The binder covers a mostly helical surface of the organic hydroperoxide resistance transcriptional regulator, taking in the N-terminal helix, a central patch of helices and loops, and the C-terminal tip. It is an 88-residue minibinder that meets this surface with two helices. Every structure and outcome here comes from computer prediction, with nothing measured in a laboratory.

Target sequence: MEERVHLMDELNETLVEFFDRFTSWESSVVESENMKISDAHAIEILGHYGRMNMKELAGRLGITTGTTTVAVDRLERKGFARRVRAEHDRRSYIIELTEEGTLAYEEHHRHHLNLASEIASILGEEDTQAFISILQKINEHI

Starting binder sequence: LSEIQRAELRQLLRFFDFMLRSLRRQIREIVEEAAEEAAASGDEDSGNGGLTDDDFHEIQFLVEGTLHLQSRLLNAFIRRVRAEEAAQ

The two are predicted to dock like this:
Amino acid sequence: MEERVHLMDELNETLVEFFDRFTSWESSVVESENMKISDAHAIEILGHYGRMNMKELAGRLGITTGTTTVAVDRLERKGFARRVRAEHDRRSYIIELTEEGTLAYEEHHRHHLNLASEIASILGEEDTQAFISILQKINEHI
Amino acid sequence: LSEIQRAELRQLLRFFDFMLRSLRRQIREIVEEAAEEAAASGDEDSGNGGLTDDDFHEIQFLVEGTLHLQSRLLNAFIRRVRAEEAAQ
């Protein structure tokens, strides 16, 4: 129906505006940290989920293992991450944050919590909970 | 596809177009920053426009992430269409 098409147009316009603002915010955060966006994403995943193998990290990043390997190599060069051999499979590696990498994660994550706090302040408690539920539903299906 | 489903697909494709324009802007920023750094250091004749290996890999990261997300969004749409048709 035409009303559903109009709703989809409004949804699309709203998503575009939010995405532009979020990516601008994210770019400014990583610039202030002297990092690349790929560095920050990898650090956030490793800090949030803990250490993991390369395939798991690539899957969470939404990129290939080849591209993930380059990002991990860069993090190792910067002293933020290291490869360690898995305890029960010495042929495989686990990627983990170093002490410096954990500090970088905490700094980066604080910026995310600050943004979340601003959003929660705008929405109020009830709408924040609804927003979380809506985002969880979307993330489970995409 | 129903007429409503066709309209939803067209909106998804418009969002894909936006995502590609955003990706192009991000890549342009990387390329322009590299060129500015090369000019400031006198390396304008490097042949790569000042792009480092890290710059190329960052571009690859952005491209792969964008295409992956578009694939997931399309697959989600296809799943919804199949569920709606099964419910009829």
């Amino acid at each position: 129906m035409e009303e559903r098409v109009h709703l989809m147009d409004e949804l699309n316009e709203t998503l575009v505006e939010f995405f532009d603002r979020f990516t601008s915010w994210e770019s400014s955060v990583v610039e202030s940290e002297n990092m690349k966006i790929s560095d920050a994403h990898a650090i956030e995943i490793l800090g949030h989920y803990g250490r993991m193998n390369m395939k798991e990290l690539a899957g969470r990043l939404g990129i290939t293992t080849g591209t993930t390997t380059v990002a991990v190599d860069r993090l190792e060069r910067k002293g933020f991450a290291r490869r360690v051999r898995a305890e029960h499979d010495r042929r495989s590696y686990i990627i983990e944050l170093t002490e410096e990498g954990t500090l970088a994660y905490e700094e980066h994550h604080r910026h995310h919590l600050n943004l979340a706090s601003e959003i929660a302040s705008i929405l109020g408690e009830e709408d924040t909970q609804a927003f979380i539920s809506i985002l969880q539903k979307i993330n489970e299906h995409i | 596809l129903s007429e409503i489903q066709r309209a939803e697909l067209r909106q998804l494709l418009r969002f894909f177009d936006f995502m590609l324009r955003s990706l192009r802007r991000q890549i342009r920023e990387i390329v322009e920053e590299a060129a500015e750094e090369a000019a400031a250091s006198g390396d304008e004749d490097s042949g790569n426009g000042g792009l480092t290996d890290d710059d190329f890999h960052e571009i690859q990261f952005l491209v792969e992430g964008t295409l992956h997300l578009q694939s997931r969004l399309l697959n989600a749409f296809i799943r919804r269409v199949r569920a709606e048709e099964a419910a009829q």

Each variant is made from the best design so far and compared with it. Mutations are always in the binder, and residues of the other chain are marked as the target's.

What does H57→N do in helix 2, where the histidine rests against target V70? It is predicted to boost binding and is carried forward. The asparagine keeps the V70 contact and adds hydrogen bonds to target R74 and the backbone of target T67. Its short amide, both donor and acceptor, probably suits these partners well enough to offset the loss of binder E58's salt bridge to R74 and binder Q60's hydrogen bond to T67.

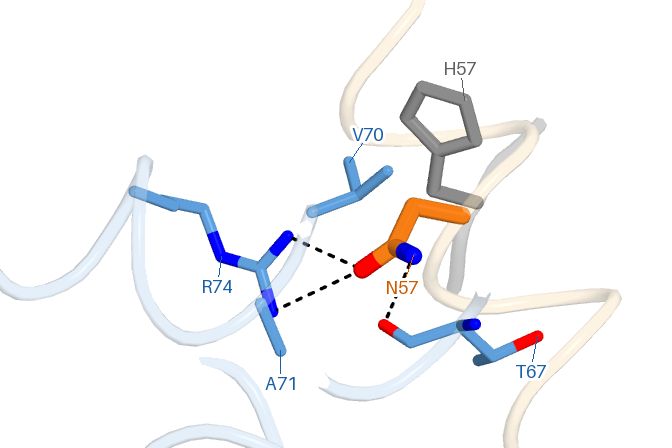
H57→N beside target T67, V70, A71 and R74, with the old side chain gray, the new one orange and target residues blue. Only one of the repeated predictions is pictured each time, with dashes for its possible hydrogen bonds; the discussion ignores those that don't recur across predictions.

How does E8→M/E58→R/F61→R fare? E8 pairs with target R4 and touches M8, E58 hydrogen-bonds to target S38 and the I37–S38 backbone, and F61 lies against target I37, S38, H41 and I63. Predicted affinity decreases sharply, and no reliable binding arrangement emerges. Arginine probably suits neither the backbone that held a carboxylate nor the largely nonpolar patch under the ring, though the three effects cannot be separated.

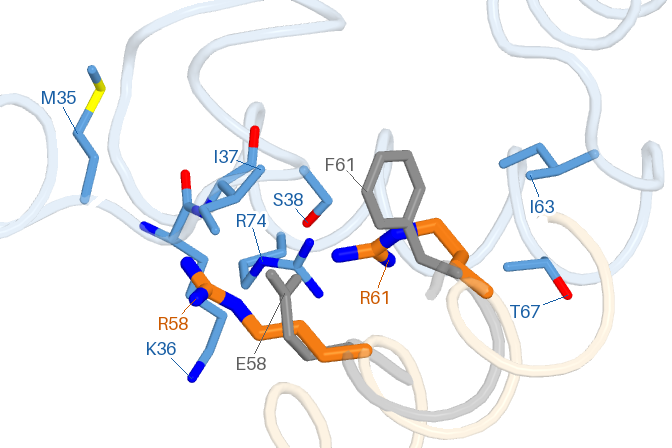
E58→R/F61→R laid onto the earlier design's pose, near target K36, I37, S38 and I63.

What follows from D54→Y/E64→V/A76→T? D54 forms salt bridges with target R74 and R77, E64 hydrogen-bonds to target T64 and T67, and A76 grazes target H141. This variant is predicted to destabilize the complex severely, leaving its placement uncertain. Tyrosine lacks the charge to pair with arginines and valine's side chain cannot hydrogen-bond, so either could be responsible.

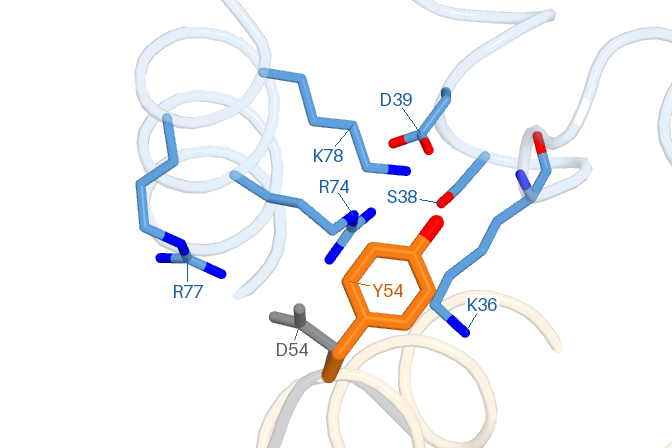
D54→Y laid onto the earlier design's pose, near target K36, R74 and R77.

Now take F18→K/E64→L/G65→Y: what happens when E64 changes along with F18, which covers target V16, F19 and D20, and G65, which skims target G62 and I63? The combination is computed to be highly unfavorable, with no trustworthy docked structure. Lost aromatic packing, lost hydrogen bonds and a bulky ring in glycine's small space are all plausible causes.

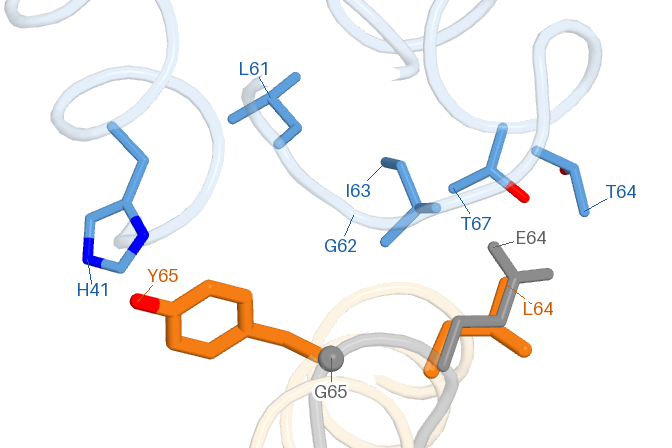
E64→L/G65→Y near target H41, G62, I63, T64 and T67.

Does I4→L matter at the start of helix 1, where isoleucine touches target M1 and R4? Predicted affinity is essentially unchanged, and the mutation is not kept. Leucine retains only the R4 contact, which suggests that touching M1 adds little.

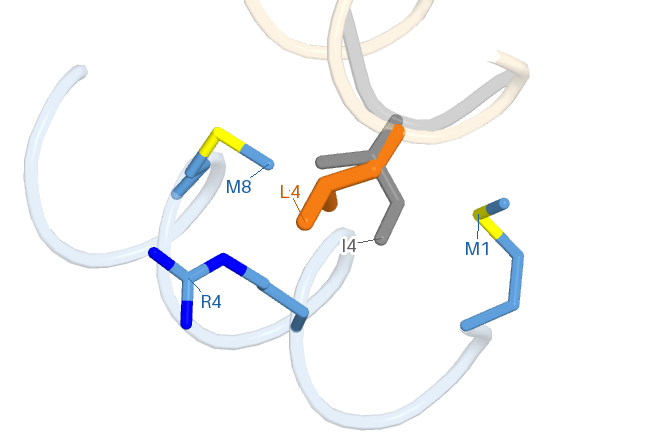
I4→L near target M1, R4 and M8.

What is the effect of E58→Q, at the glutamate that leans on target K36 and hydrogen-bonds to S38 and the I37–S38 backbone? It is predicted to diminish binding. Glutamine still reaches K36 and the S38 side chain, but the backbone hydrogen bonds disappear, as does binder E8's contact with target M8. A charged carboxylate probably accepts bonds from backbone NH groups better than a neutral amide of similar shape.

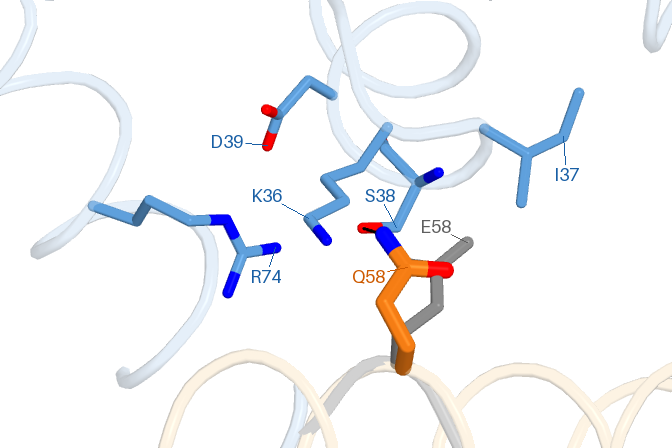
E58→Q near target K36, I37, S38 and R74.

What about V63→K, at a helix 2 position with no lasting contact with the target? It is predicted to stabilize the complex and joins the best design so far. The lysine makes no lasting contact either, although binder Q60 now settles against target T67. Any benefit is presumably indirect, perhaps from lysine's greater helix propensity, and the contacts do not really explain it.

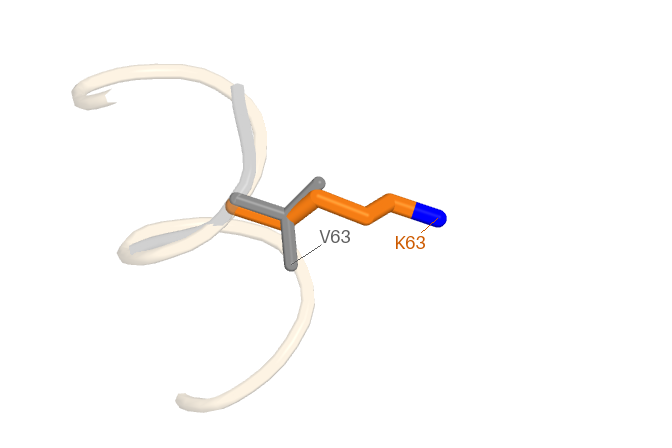
V63→K, with no target residue close enough to be drawn.

How does F61→L turn out, given that the ring spans target I37, S38, H41 and I63? It is expected to hurt greatly, and the binder can no longer be placed with confidence. Because this mutation comes alone, it shows that a nonpolar side chain is not enough in the model. The patch seems to need the breadth of an aromatic ring.

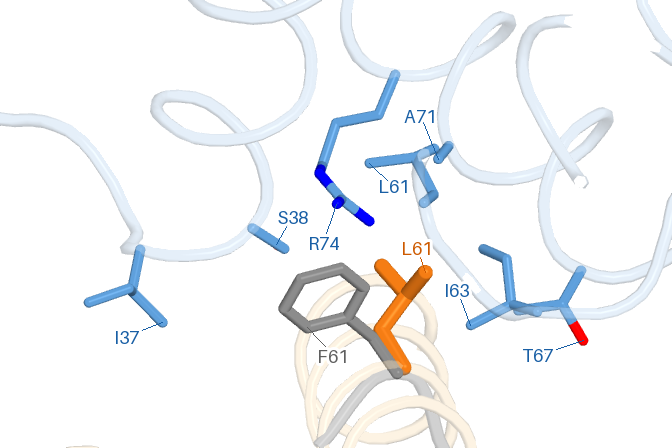
F61→L near target I37, S38, I63 and T67.

Where does Q11→E/S41→A/N57→Q lead? Q11 touches target M8 and hydrogen-bonds to D9, binder S41 is away from the interface, and N57 engages target T67, V70 and R74. Predicted affinity decreases steeply. E11 gains a hydrogen bond to target N12 but puts negative charge beside D9, while the longer Q57 keeps V70 and R74 but loses the T67 backbone. Charge repulsion and poor reach may both contribute.

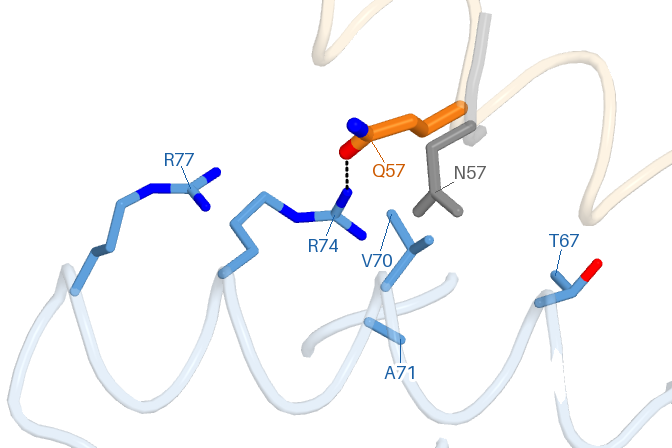
N57→Q near target T67, V70, A71 and R74.

What does Q11→A do, trimming the side chain that meets target M8 and D9? The change is computed to be neutral and is not adopted. Alanine only brushes target M8 and N12, so the hydrogen bond to D9 appears dispensable. If position 11 played a part in the previous variant's decline, the added charge is a likelier cause than the missing glutamine.

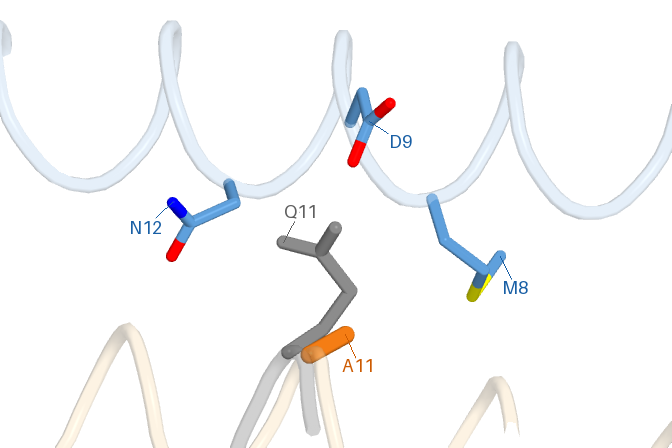
Q11→A near target M8, D9 and N12.

How does F18→Y/D55→E/H68→N compare? F18 covers target V16, F19 and D20, D55 pairs with target K36, and H68 sits against target G62. Predicted affinity holds about level, so the best design so far stands. Tyrosine keeps the ring's contacts and adds a hydrogen bond to D20, E55 loses the salt bridge, and N68 still meets G62. Each change may be minor, or gains and losses may cancel.

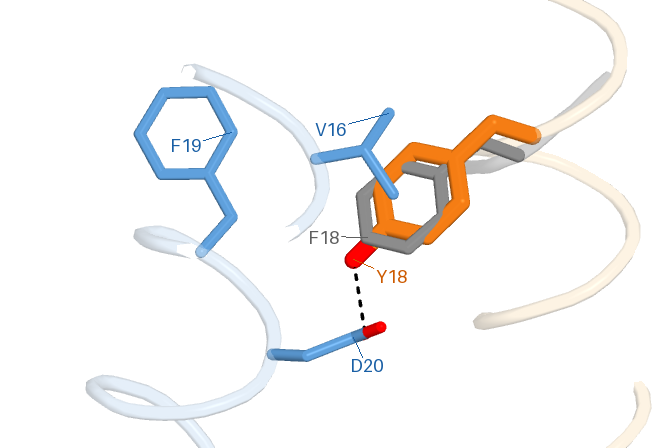
F18→Y near target V16, F19 and D20.

What comes of I4→L/L67→A/H68→N, where I4 touches target M1 and R4, L67 has no lasting target contact, and H68 meets target G62? The set is predicted to boost binding, and all three mutations are carried forward. L4 touches R4, N68 stays on G62 and A67 remains out of contact, so no new interaction explains the gain. I4→L was neutral alone and H68→N was part of a neutral set, which hints at L67→A, but no variant isolates it.

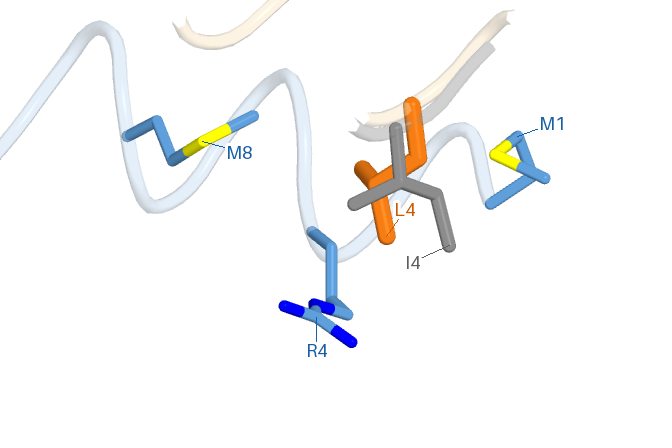
I4→L near target M1, R4 and M8.

What is the result of F15→I/E64→N/A76→G? F15 rests on target V16, E64 bonds to target T64 and T67, and A76 lies at the fringe of target H141. The variant is predicted to destabilize the complex greatly and yields no dependable pose. Asparagine may be too short to replace glutamate, isoleucine offers less surface than a ring, and glycine can loosen a helix. Their shares are unknown.

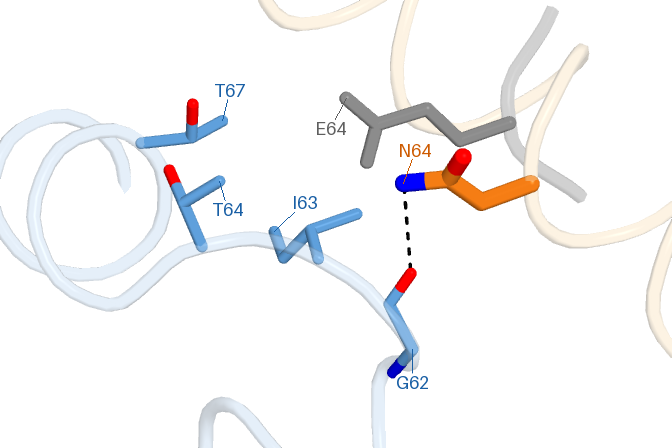
E64→N near target G62, I63, T64 and T67.

Does R14→K make a difference where arginine forms a salt bridge with target D9? It is expected neither to help nor to hurt, and arginine stays. Lysine makes the same salt bridge, so either positive side chain seems to serve.

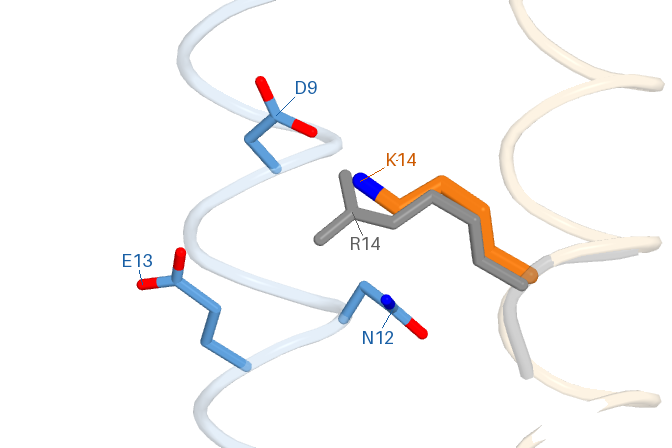
R14→K near target D9, N12 and E13.

How about L4→E/S22→N/G65→R, where L4 touches target R4, S22 grazes target F19, and G65 skims target G62 and I63? Together they are computed to be unfavorable. E4 gains a salt bridge to R4, N22 stays marginal, and R65 hydrogen-bonds to target H41, while binder F61 loses its contact with H41. The arginine may disturb the ring's seat, a reminder that new polar bonds need not add up to a predicted gain.

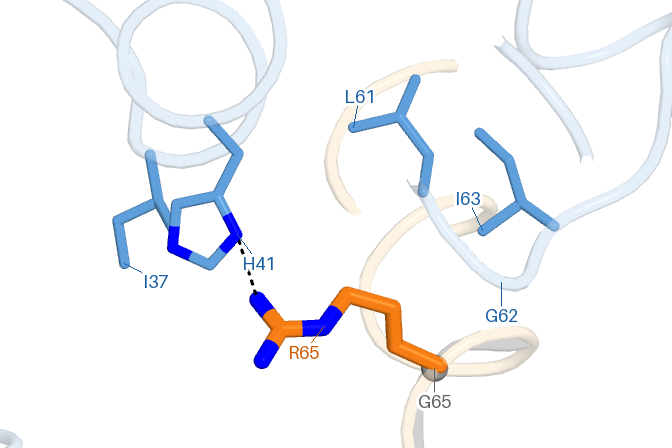
G65→R near target I37, H41, G62 and I63.

What happens with L4→I/E8→Q/F61→L? L4 and E8 both meet target R4, E8 also touches target M8, and F61 spans target I37, S38, H41 and I63. The variant is predicted to diminish binding drastically. I4 regains target M1, but Q8 loses its partners, and L61 reaches only S38 and I63. Since F61→L had a large effect alone, its incomplete cover of the patch is the likeliest cause.

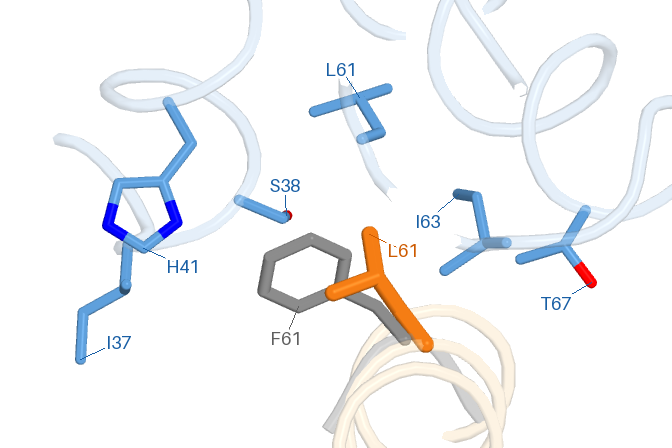
F61→L near target I37, S38, H41 and I63.

What does E8→I/D55→A/R72→N do? E8 and D55 pair with target R4 and K36 respectively, and R72 hydrogen-bonds to the backbone of target I142. Predicted affinity decreases. The salt bridges vanish, N72 touches I142 without the hydrogen bond, and binder F61 slips off target I37. These outlying polar contacts may collectively help to seat the binder.

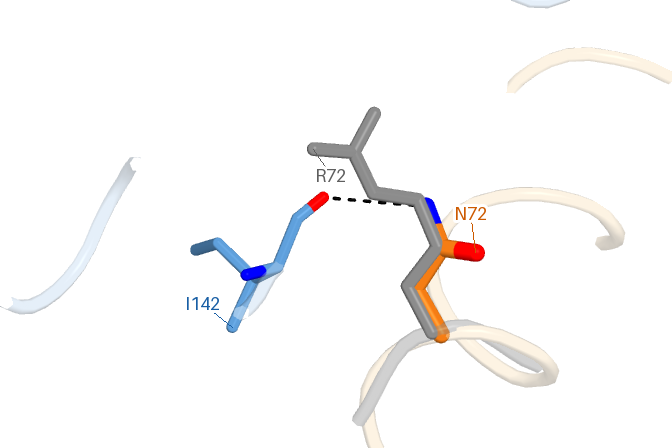
R72→N beside target I142.

How does F15→E/F18→E/D54→W fare, with both phenylalanines lying on target V16 and D54 paired with target R74 and R77? It is expected to hurt badly, and no credible complex is modelled. The glutamates would bring charge onto a largely nonpolar stretch next to acidic target D20, and tryptophan cannot form aspartate's salt bridges. Any of these could account for the result.

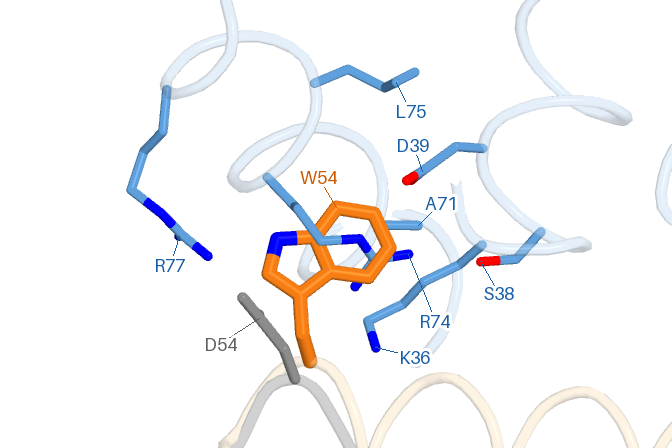
D54→W laid onto the earlier design's pose, near target K36, R74 and R77.

What does Q11→A do in the current background, where glutamine touches target M8 and D9 and hydrogen-bonds to the latter? Predicted affinity again stays much the same, and glutamine is retained. Alanine makes only glancing contact with target M8 and N12, supporting the view that this position contributes little.

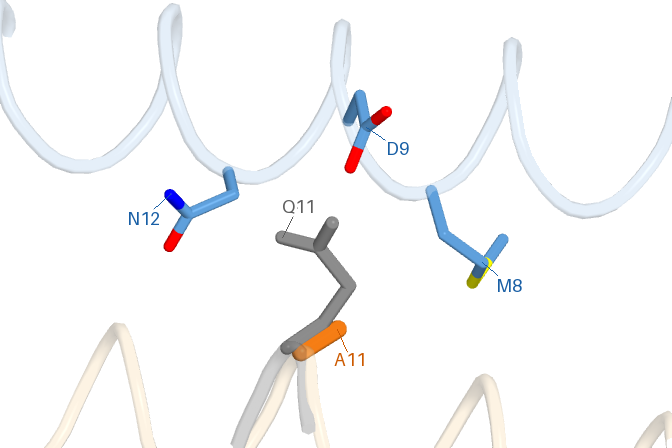
Q11→A near target M8, D9 and N12.

The best design overall carries I4→L/H57→N/V63→K/L67→A/H68→N. Its interface is modelled with confidence, and its predicted affinity is far higher than that of the starting binder.

Final binder sequence: LSELQRAELRQLLRFFDFMLRSLRRQIREIVEEAAEEAAASGDEDSGNGGLTDDDFNEIQFLKEGTANLQSRLLNAFIRRVRAEEAAQ

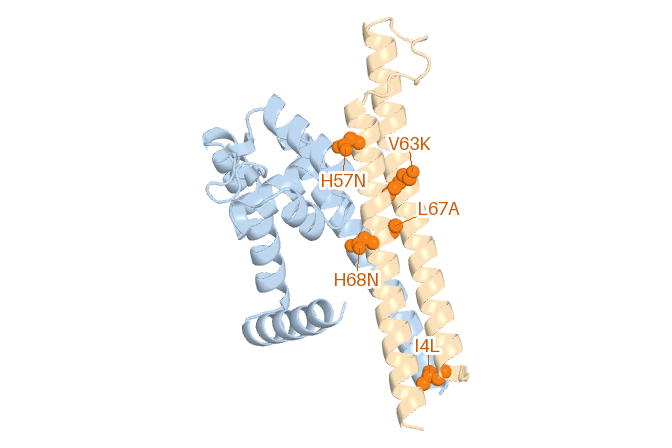
The final complex, with the target pale blue, the binder pale orange and the side chains that differ from the start as orange spheres.

The predictions favor a binder anchored by helix 2. The clearest preferences are phenylalanine at 61 over target I37, S38, H41 and I63, glutamate at 58 against the target's I37–S38 backbone, and asparagine at 57 reaching target T67 and R74. Leucine at 61 and glutamine at 58 are best avoided. The predictions also support keeping D54 against target R74 and R77, E64 against target T64 and T67, and aromatic rings at 15 and 18 over target V16, although these positions changed only alongside others.

Toward the edges, the modelled interface accepts either arginine or lysine at 14, either isoleucine or leucine at 4, and alanine at 11. With the caution due to combined mutations, the predictions argue against an acid at 11 beside target D9, bulk at 65, and removing the polar contacts of E8, D55 and R72 together. Away from the target, they favor lysine at 63 and possibly alanine at 67.